# Side-chain replacements in a nanobody against an ArsR/SmtB family transcription factor

An aspartate lying in a helix, just beyond two cysteines, marked the acidic site examined here on an ArsR/SmtB family transcription factor from an unclassified Rufibacter. All structures and binding outcomes were computed rather than measured.

Target sequence: MDGSFARVANGLEMAGNAVRLKILFLLSEEQGLCVCDLSDILGVSVSAVSQHLRKMKDRSLIQSMKEGQTIYYSLSPEYGEVLRPFFQIVTESELAETV

Starting nanobody (VHH): QVQLQESGGGLVQAGGSLRLSCAASGSDISDKRVGWYRQAPGKQREFVAISGRRIIVYAGSVKGRFTISRDNAKNTVYLQMNSLEPEDTAVYYCNVRIDGERYWGQGTQVTVSA

Folding the sequences together gives this model.
Amino acid sequence: MDGSFARVANGLEMAGNAVRLKILFLLSEEQGLCVCDLSDILGVSVSAVSQHLRKMKDRSLIQSMKEGQTIYYSLSPEYGEVLRPFFQIVTESELAETV
Amino acid sequence: QVQLQESGGGLVQAGGSLRLSCAASGSDISDKRVGWYRQAPGKQREFVAISGRRIIVYAGSVKGRFTISRDNAKNTVYLQMNSLEPEDTAVYYCNVRIDGERYWGQGTQVTVSA
Repeated sequence: MDGSFARVANGLEMAGNAVRLKILFLLSEEQGLCVCDLSDILGVSVSAVSQHLRKMKDRSLIQSMKEGQTIYYSLSPEYGEVLRPFFQIVTESELAETV
Repeated sequence: QVQLQESGGGLVQAGGSLRLSCAASGSDISDKRVGWYRQAPGKQREFVAISGRRIIVYAGSVKGRFTISRDNAKNTVYLQMNSLEPEDTAVYYCNVRIDGERYWGQGTQVTVSA
């Protein structure tokens, strides 16, 4: 069974949501971001960001690391390559737009 | 001990410009995530701009009018604010993230008169 097809399909499924795609893009550009960073940048509630992070972590797209009392997230290496072409066609100036 | 000092605030007429400075001591911030936030009386603190390692992001309300920049030799981050509006009136804070901790300055008042 070809695991690479399943991995790519999983990545595309999770990235097929605008908020999650913005989160994945930010994690591809920074070494680690917490929920509050993402909430601040995206203008999305902490609760909504947390739910998205949970889904992507359960699907292994992102990893977490605790530093002090704060949990930081980063993009899993294998998904960085899968999503790179899509990150190159988005406009980062739209990250904080609400309309 | 990491300390941040904002400066450059003041009173300005609508349409005017100000440049805020965030000078850091106690740690080099040249490769750190630095953000600008603001808080108007009776309102929640809101995001203005962030300079990360590879990206710069602006809040939609300030995009095109505000520019964040750095002078690493002075360990300082700037916020150039152009085309100011009365709605930009607030106390502006900078912060930096170092080793998983956020450090905040004391803030600088910006007042924009109609």

Numbering runs sequentially along each chain rather than by an antibody scheme. Each variant was made from the baseline, the best design up to that point.

## 1. R97Q and R102K

In the nanobody's CDR3, Arg97 lay against target Tyr72, and Arg102 formed a salt bridge with target Asp37. After both replacements, the predicted interface was likely better, and the variant became the baseline.

Gln97 hydrogen-bonded to the backbone of target Gly32, while Lys102 kept the bridge. Binder Arg33 and the backbone of Arg54 and Ile55 newly engaged target Glu30. The shorter glutamine may have allowed closer seating, although neither replacement was isolated.

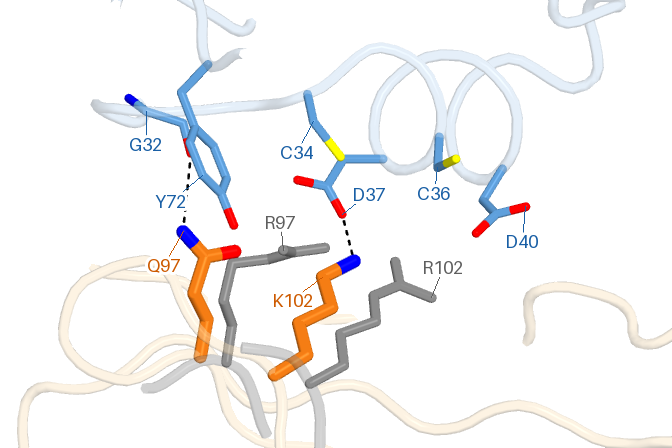
R97Q and R102K near target Gly32, Asp37 and Tyr72, with old side chains gray, new ones orange and target residues blue. The close-ups each come from a single predicted structure, whose polar contacts are dashed; a bond that most other predictions lack is treated as absent in the text.

## 2. V57A

Val57 in CDR2 packed against target Ile41 and Leu95. With alanine, the modelled interface was plausibly more stable, and the replacement was kept.

Ala57 only grazed Ile41, and binder Gln97 lost its backbone bond. However, binder Arg33 regained a salt bridge with target Asp37, and Arg53 and Ile55 reached target Gln31 and Leu26, respectively. Removing bulk perhaps let neighbouring residues settle.

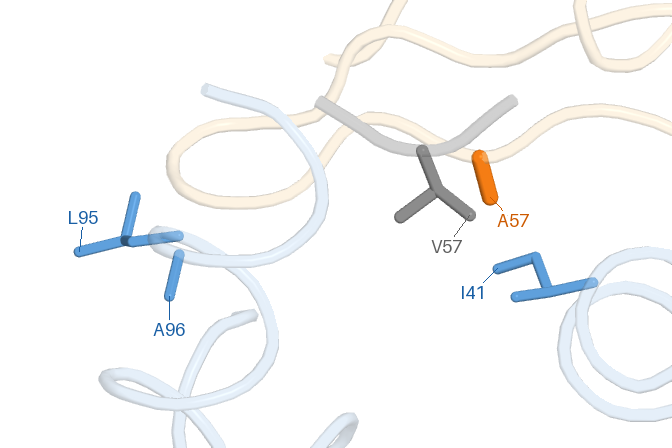
V57A beside target Ile41, Leu95 and Ala96.

## 3. G52T and G100A

Gly52 in CDR2 brushed target Glu30, and the backbone of Gly100 in CDR3 bonded to target Tyr72. Predicted binding of the double variant was far weaker, so the baseline stood.

Thr52 hydrogen-bonded to Glu30 and Ala100 touched target Glu67, but the pose shifted, and binder Arg33 and Arg53 lost their bonds to Glu30. Either added side chain could have displaced the loops.

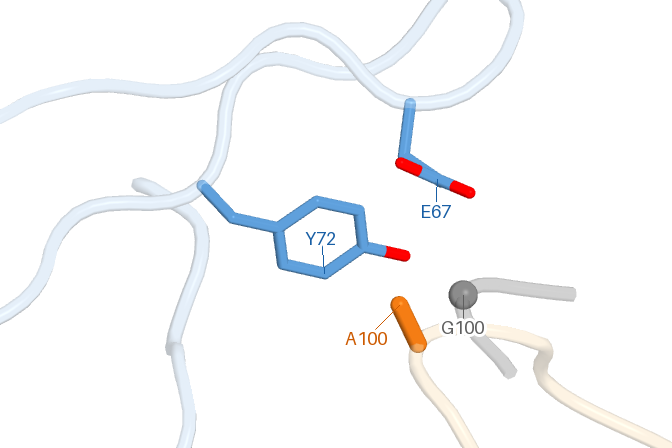
G100A beside target Glu67 and Tyr72.

## 4. G52N

Binder Gly52, at the edge of target Glu30, was replaced alone. In the model this looked like a large step backward, and it was discarded.

No reliable pose emerged. The position may have lacked room for a side chain, or required a backbone conformation favoured by glycine.

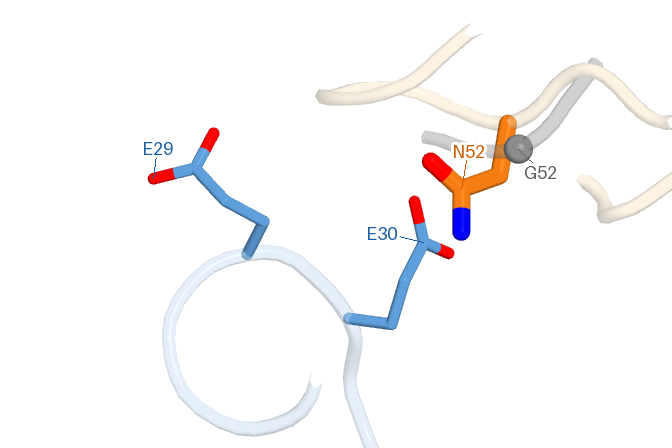
G52N overlaid on the earlier pose, near target Glu29 and Glu30.

## 5. R33Y and K102Y

Arg33 in CDR1 bridged target Glu30 and Asp37, bonded to the Gly32 backbone and packed against Leu33. Binder Lys102 also paired with Asp37. The two tyrosines seemed to hurt predicted binding severely and were not kept.

The complex could not be modelled with confidence. Neutral rings cannot form salt bridges, so losing both positive charges near Asp37 was a likely cause.

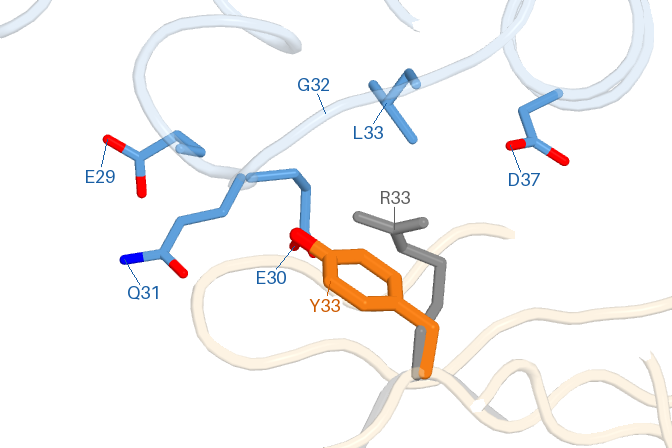
R33Y overlaid on the earlier pose, among target Glu30, Gly32, Leu33 and Asp37.

## 6. R33Y and G52E

These replacements removed binder Arg33, partner of target Glu30 and Asp37, and Gly52, which skirted Glu30. The computed interface was likely far worse, leaving the baseline unchanged.

Again no dependable pose was found. Removing a cation and adding an anion beside Glu30 probably opposed the site's charge, although losing the glycine might have sufficed.

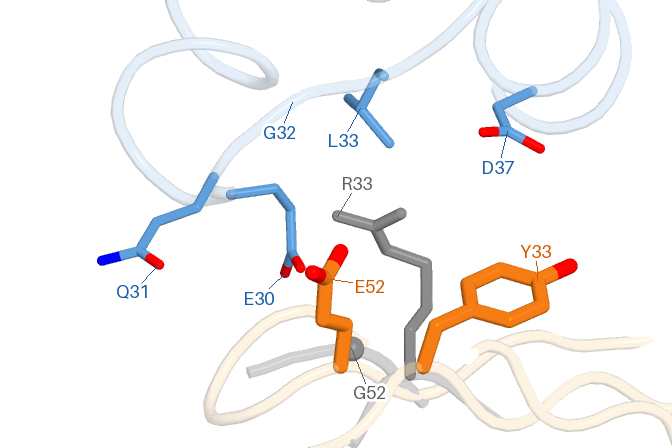
R33Y and G52E overlaid on the earlier pose, near target Glu30 and Asp37.

## 7. R53S and I56R

In CDR2, Arg53 bonded through its backbone to target Glu30 and rested on Gln31, whereas Ile56 had no persistent partner. The variant's predicted interface was plausibly more stable, and both replacements were carried forward.

Ser53 kept the backbone bond and added another hydrogen bond to Glu30. Arg56 formed a salt bridge and a backbone bond with target Glu97 and packed against Val99. Binder Arg54 bonded to the Val99 backbone, and Ile55 exchanged target Leu26 for Ala96. Engaging the target's C-terminal tail probably helped, though the replacements' shares remained unresolved.

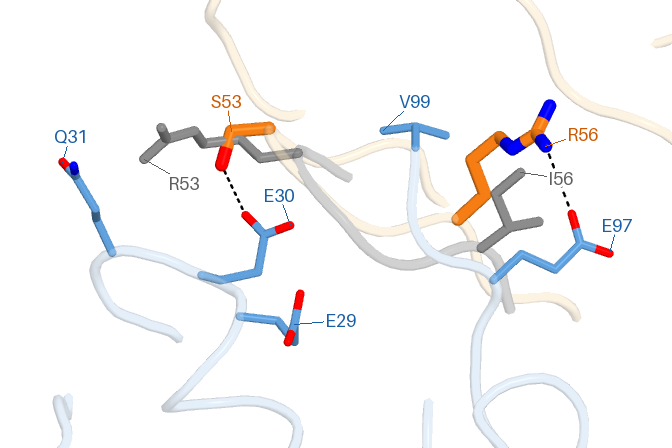
R53S and I56R near target Glu30, Glu97 and Val99.

## 8. Y58N

Tyr58 in CDR2 made only glancing contact with target Glu97. With asparagine, modelled binding was weaker than the baseline's, and tyrosine was retained.

Asn58 had no consistent partner. So small a change in contacts did not explain the decline.

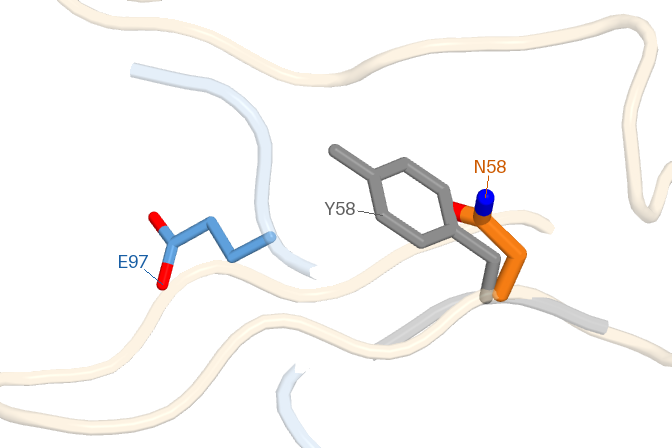
Y58N near target Glu97.

## 9. D99L and G100R

In CDR3, Asp99 sat near the like-charged target Glu67, and the Gly100 backbone now bonded to target Thr70. The pair looked like a step backward in the prediction and was dropped.

Leu99 made no lasting contact. Arg100 formed a salt bridge with Glu67 and engaged target Tyr72, but binder Tyr37 lost its bond to target Asp40, and Ala57 left target Ile41. The local gain apparently came at a cost elsewhere.

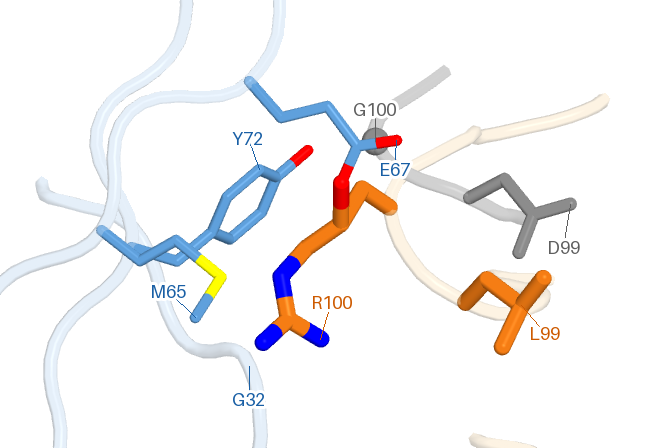
D99L and G100R near target Met65, Glu67 and Tyr72.

## 10. K102R

Binder Lys102, paired with target Asp37, was returned to arginine. This seemed to help predicted binding, and the variant became the baseline.

The salt bridge persisted, while framework Phe47 lost contact with target Ile41. The contacts did not explain the gain, though a guanidinium group may meet a carboxylate with better geometry. By inference, the first variant owed its advantage to Gln97.

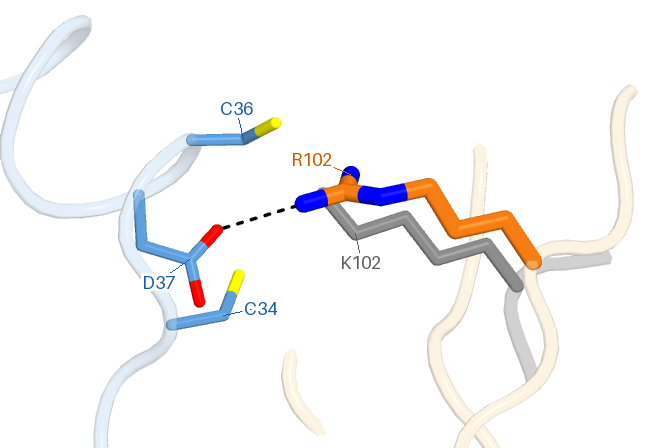
K102R beside target Cys34, Cys36 and Asp37.

## 11. I50S and D99M

Ile50 in CDR2 packed against target Ile41, and binder Asp99 remained near target Glu67. The variant's predicted interface was likely worse, and it was set aside.

Ser50 lost the packing, and Met99 merely brushed target Glu67 and Gly68. Binder Arg33 also released target Gly32 and Asp37. Lost hydrophobic contact was a plausible, though not isolated, cause.

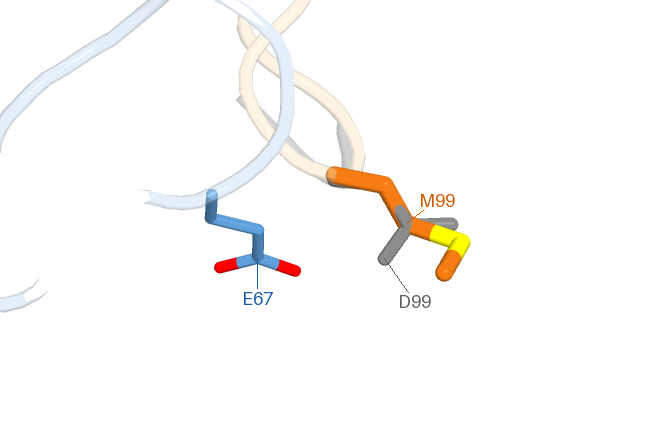
D99M near target Glu67.

## 12. Y58H and G100R

Binder Tyr58 lightly touched target Glu97, and Gly100 held target Thr70 through its backbone. After both replacements, the modelled interface was plausibly far less stable, so the baseline stayed.

His58 found no steady partner. Arg100 again bridged target Glu67 and packed against Met65 and Tyr72, but binder Arg33, Tyr37 and Arg54 lost bonds to target Asp37, Asp40 and Glu29, respectively. Both Arg100 variants thus lost the Asp40 bond, suggesting that this long side chain disturbed the wider fit.

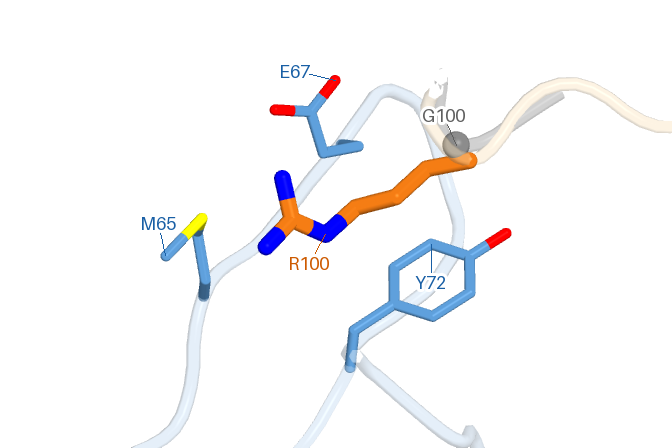
G100R near target Met65, Glu67 and Tyr72, with the old binder overlaid on the new pose.

## 13. K32Y and A57V

Lys32 in CDR1 had no regular target contact, while binder Ala57 packed against target Ile41 and Ala96. Predicted binding of the variant was far weaker, and neither replacement was kept.

No credible pose was obtained. Valine may have crowded the target's tail, but earlier designs had accommodated it, so Tyr32 could equally have been responsible.

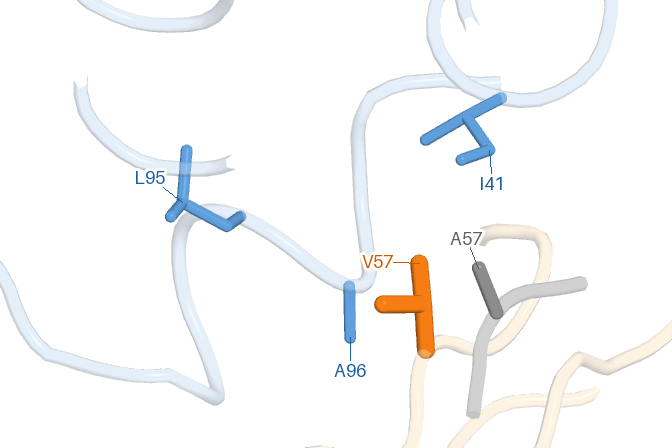
A57V beside target Ile41, Leu95 and Ala96.

## 14. S53I and D99F

Binder Ser53 hydrogen-bonded to target Glu30, and Asp99 lay close to target Glu67. In the model, replacing both made little difference, and the baseline was retained.

Ile53 kept only the backbone bond, and Phe99 grazed target Glu67 and Gly68. Binder Arg33 lost target Leu33 and Asp37 but bonded to the Gln31 backbone, while Phe47 regained target Ile41. Relief of charge repulsion may have offset the losses.

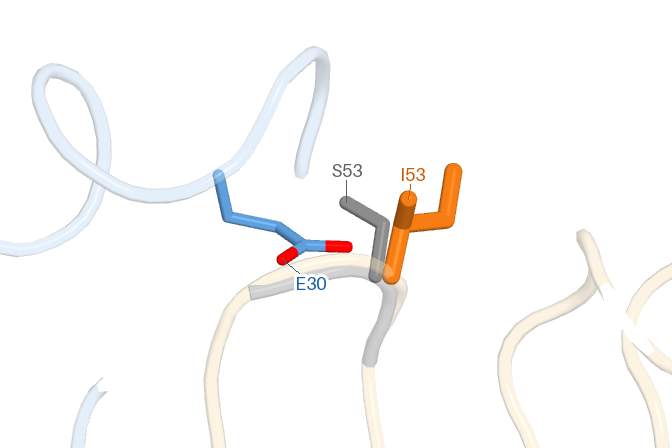
S53I beside target Glu30.

## 15. Y58L

Binder Tyr58, marginally in contact with target Glu97, became leucine. This seemed not to matter for predicted binding, and it was not adopted.

Like asparagine and histidine, leucine made no stable contact. Its better tolerance hinted that hydrophobic bulk here supported the nanobody itself.

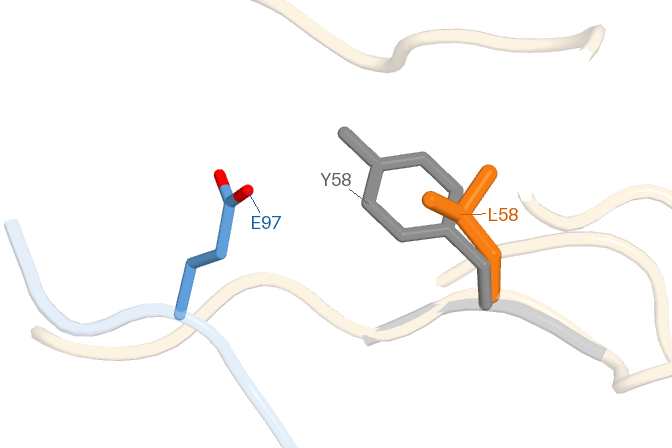
Y58L near target Glu97.

## 16. R54P

Arg54 in CDR2 held target Glu29 by a salt bridge, packing and a hydrogen bond, while its backbone bonded to target Glu30 and Val99. With proline, the predicted interface was likely far worse, and the baseline stood.

No trustworthy pose remained. Proline lacks both the charge and the backbone amide hydrogen, and it may also have distorted the loop.

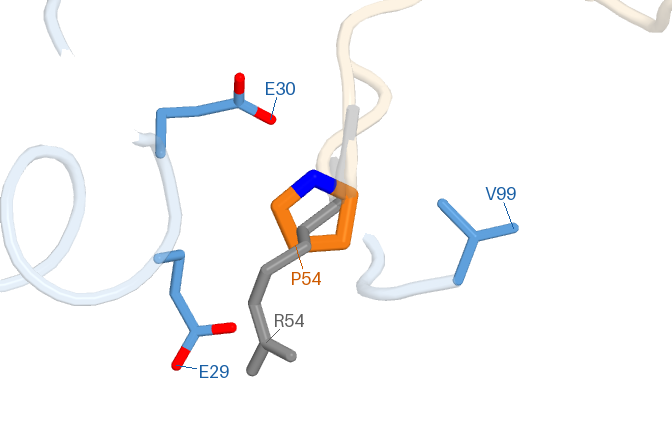
R54P overlaid on the earlier pose, near target Glu29, Glu30 and Val99.

## What the predictions favoured

The best design was variant 10, which differed from the start by R53S, I56R, V57A and R97Q. Its interface was modelled confidently, and its predicted binding was far better than the starting nanobody's.

Final sequence: QVQLQESGGGLVQAGGSLRLSCAASGSDISDKRVGWYRQAPGKQREFVAISGSRIRAYAGSVKGRFTISRDNAKNTVYLQMNSLEPEDTAVYYCNVQIDGERYWGQGTQVTVSA

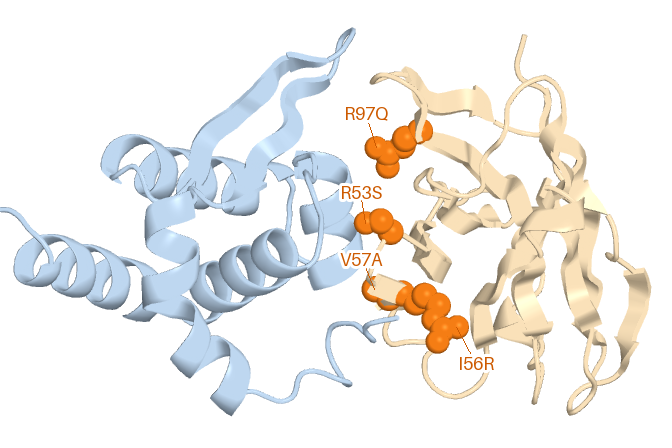
The final complex, with the target pale blue, the binder pale orange and side chains differing from the start as orange spheres.

The predictions favoured precisely placed positive charge: binder Arg33 between target Glu30 and Asp37, Arg54 at Glu29, and Arg102 at Asp37. They also favoured Ser53 at target Glu30 together with Arg56 along the tail, and Gln97, which finally bonded to target Asp37 and Tyr72. Hydrophobic Ile50 and small Ala57 covered target Ile41, while framework Tyr37 and Phe47 met target Asp40.

They disfavoured side chains at binder position 52, proline at 54 and asparagine at 58. Tyrosine at 33 and larger residues at 100 also fared poorly, though only in combinations. No variant that removed binder Asp99 improved, despite its like-charged neighbour, and new contacts did not pay when they cost established bonds to target Glu30, Asp37 or Asp40.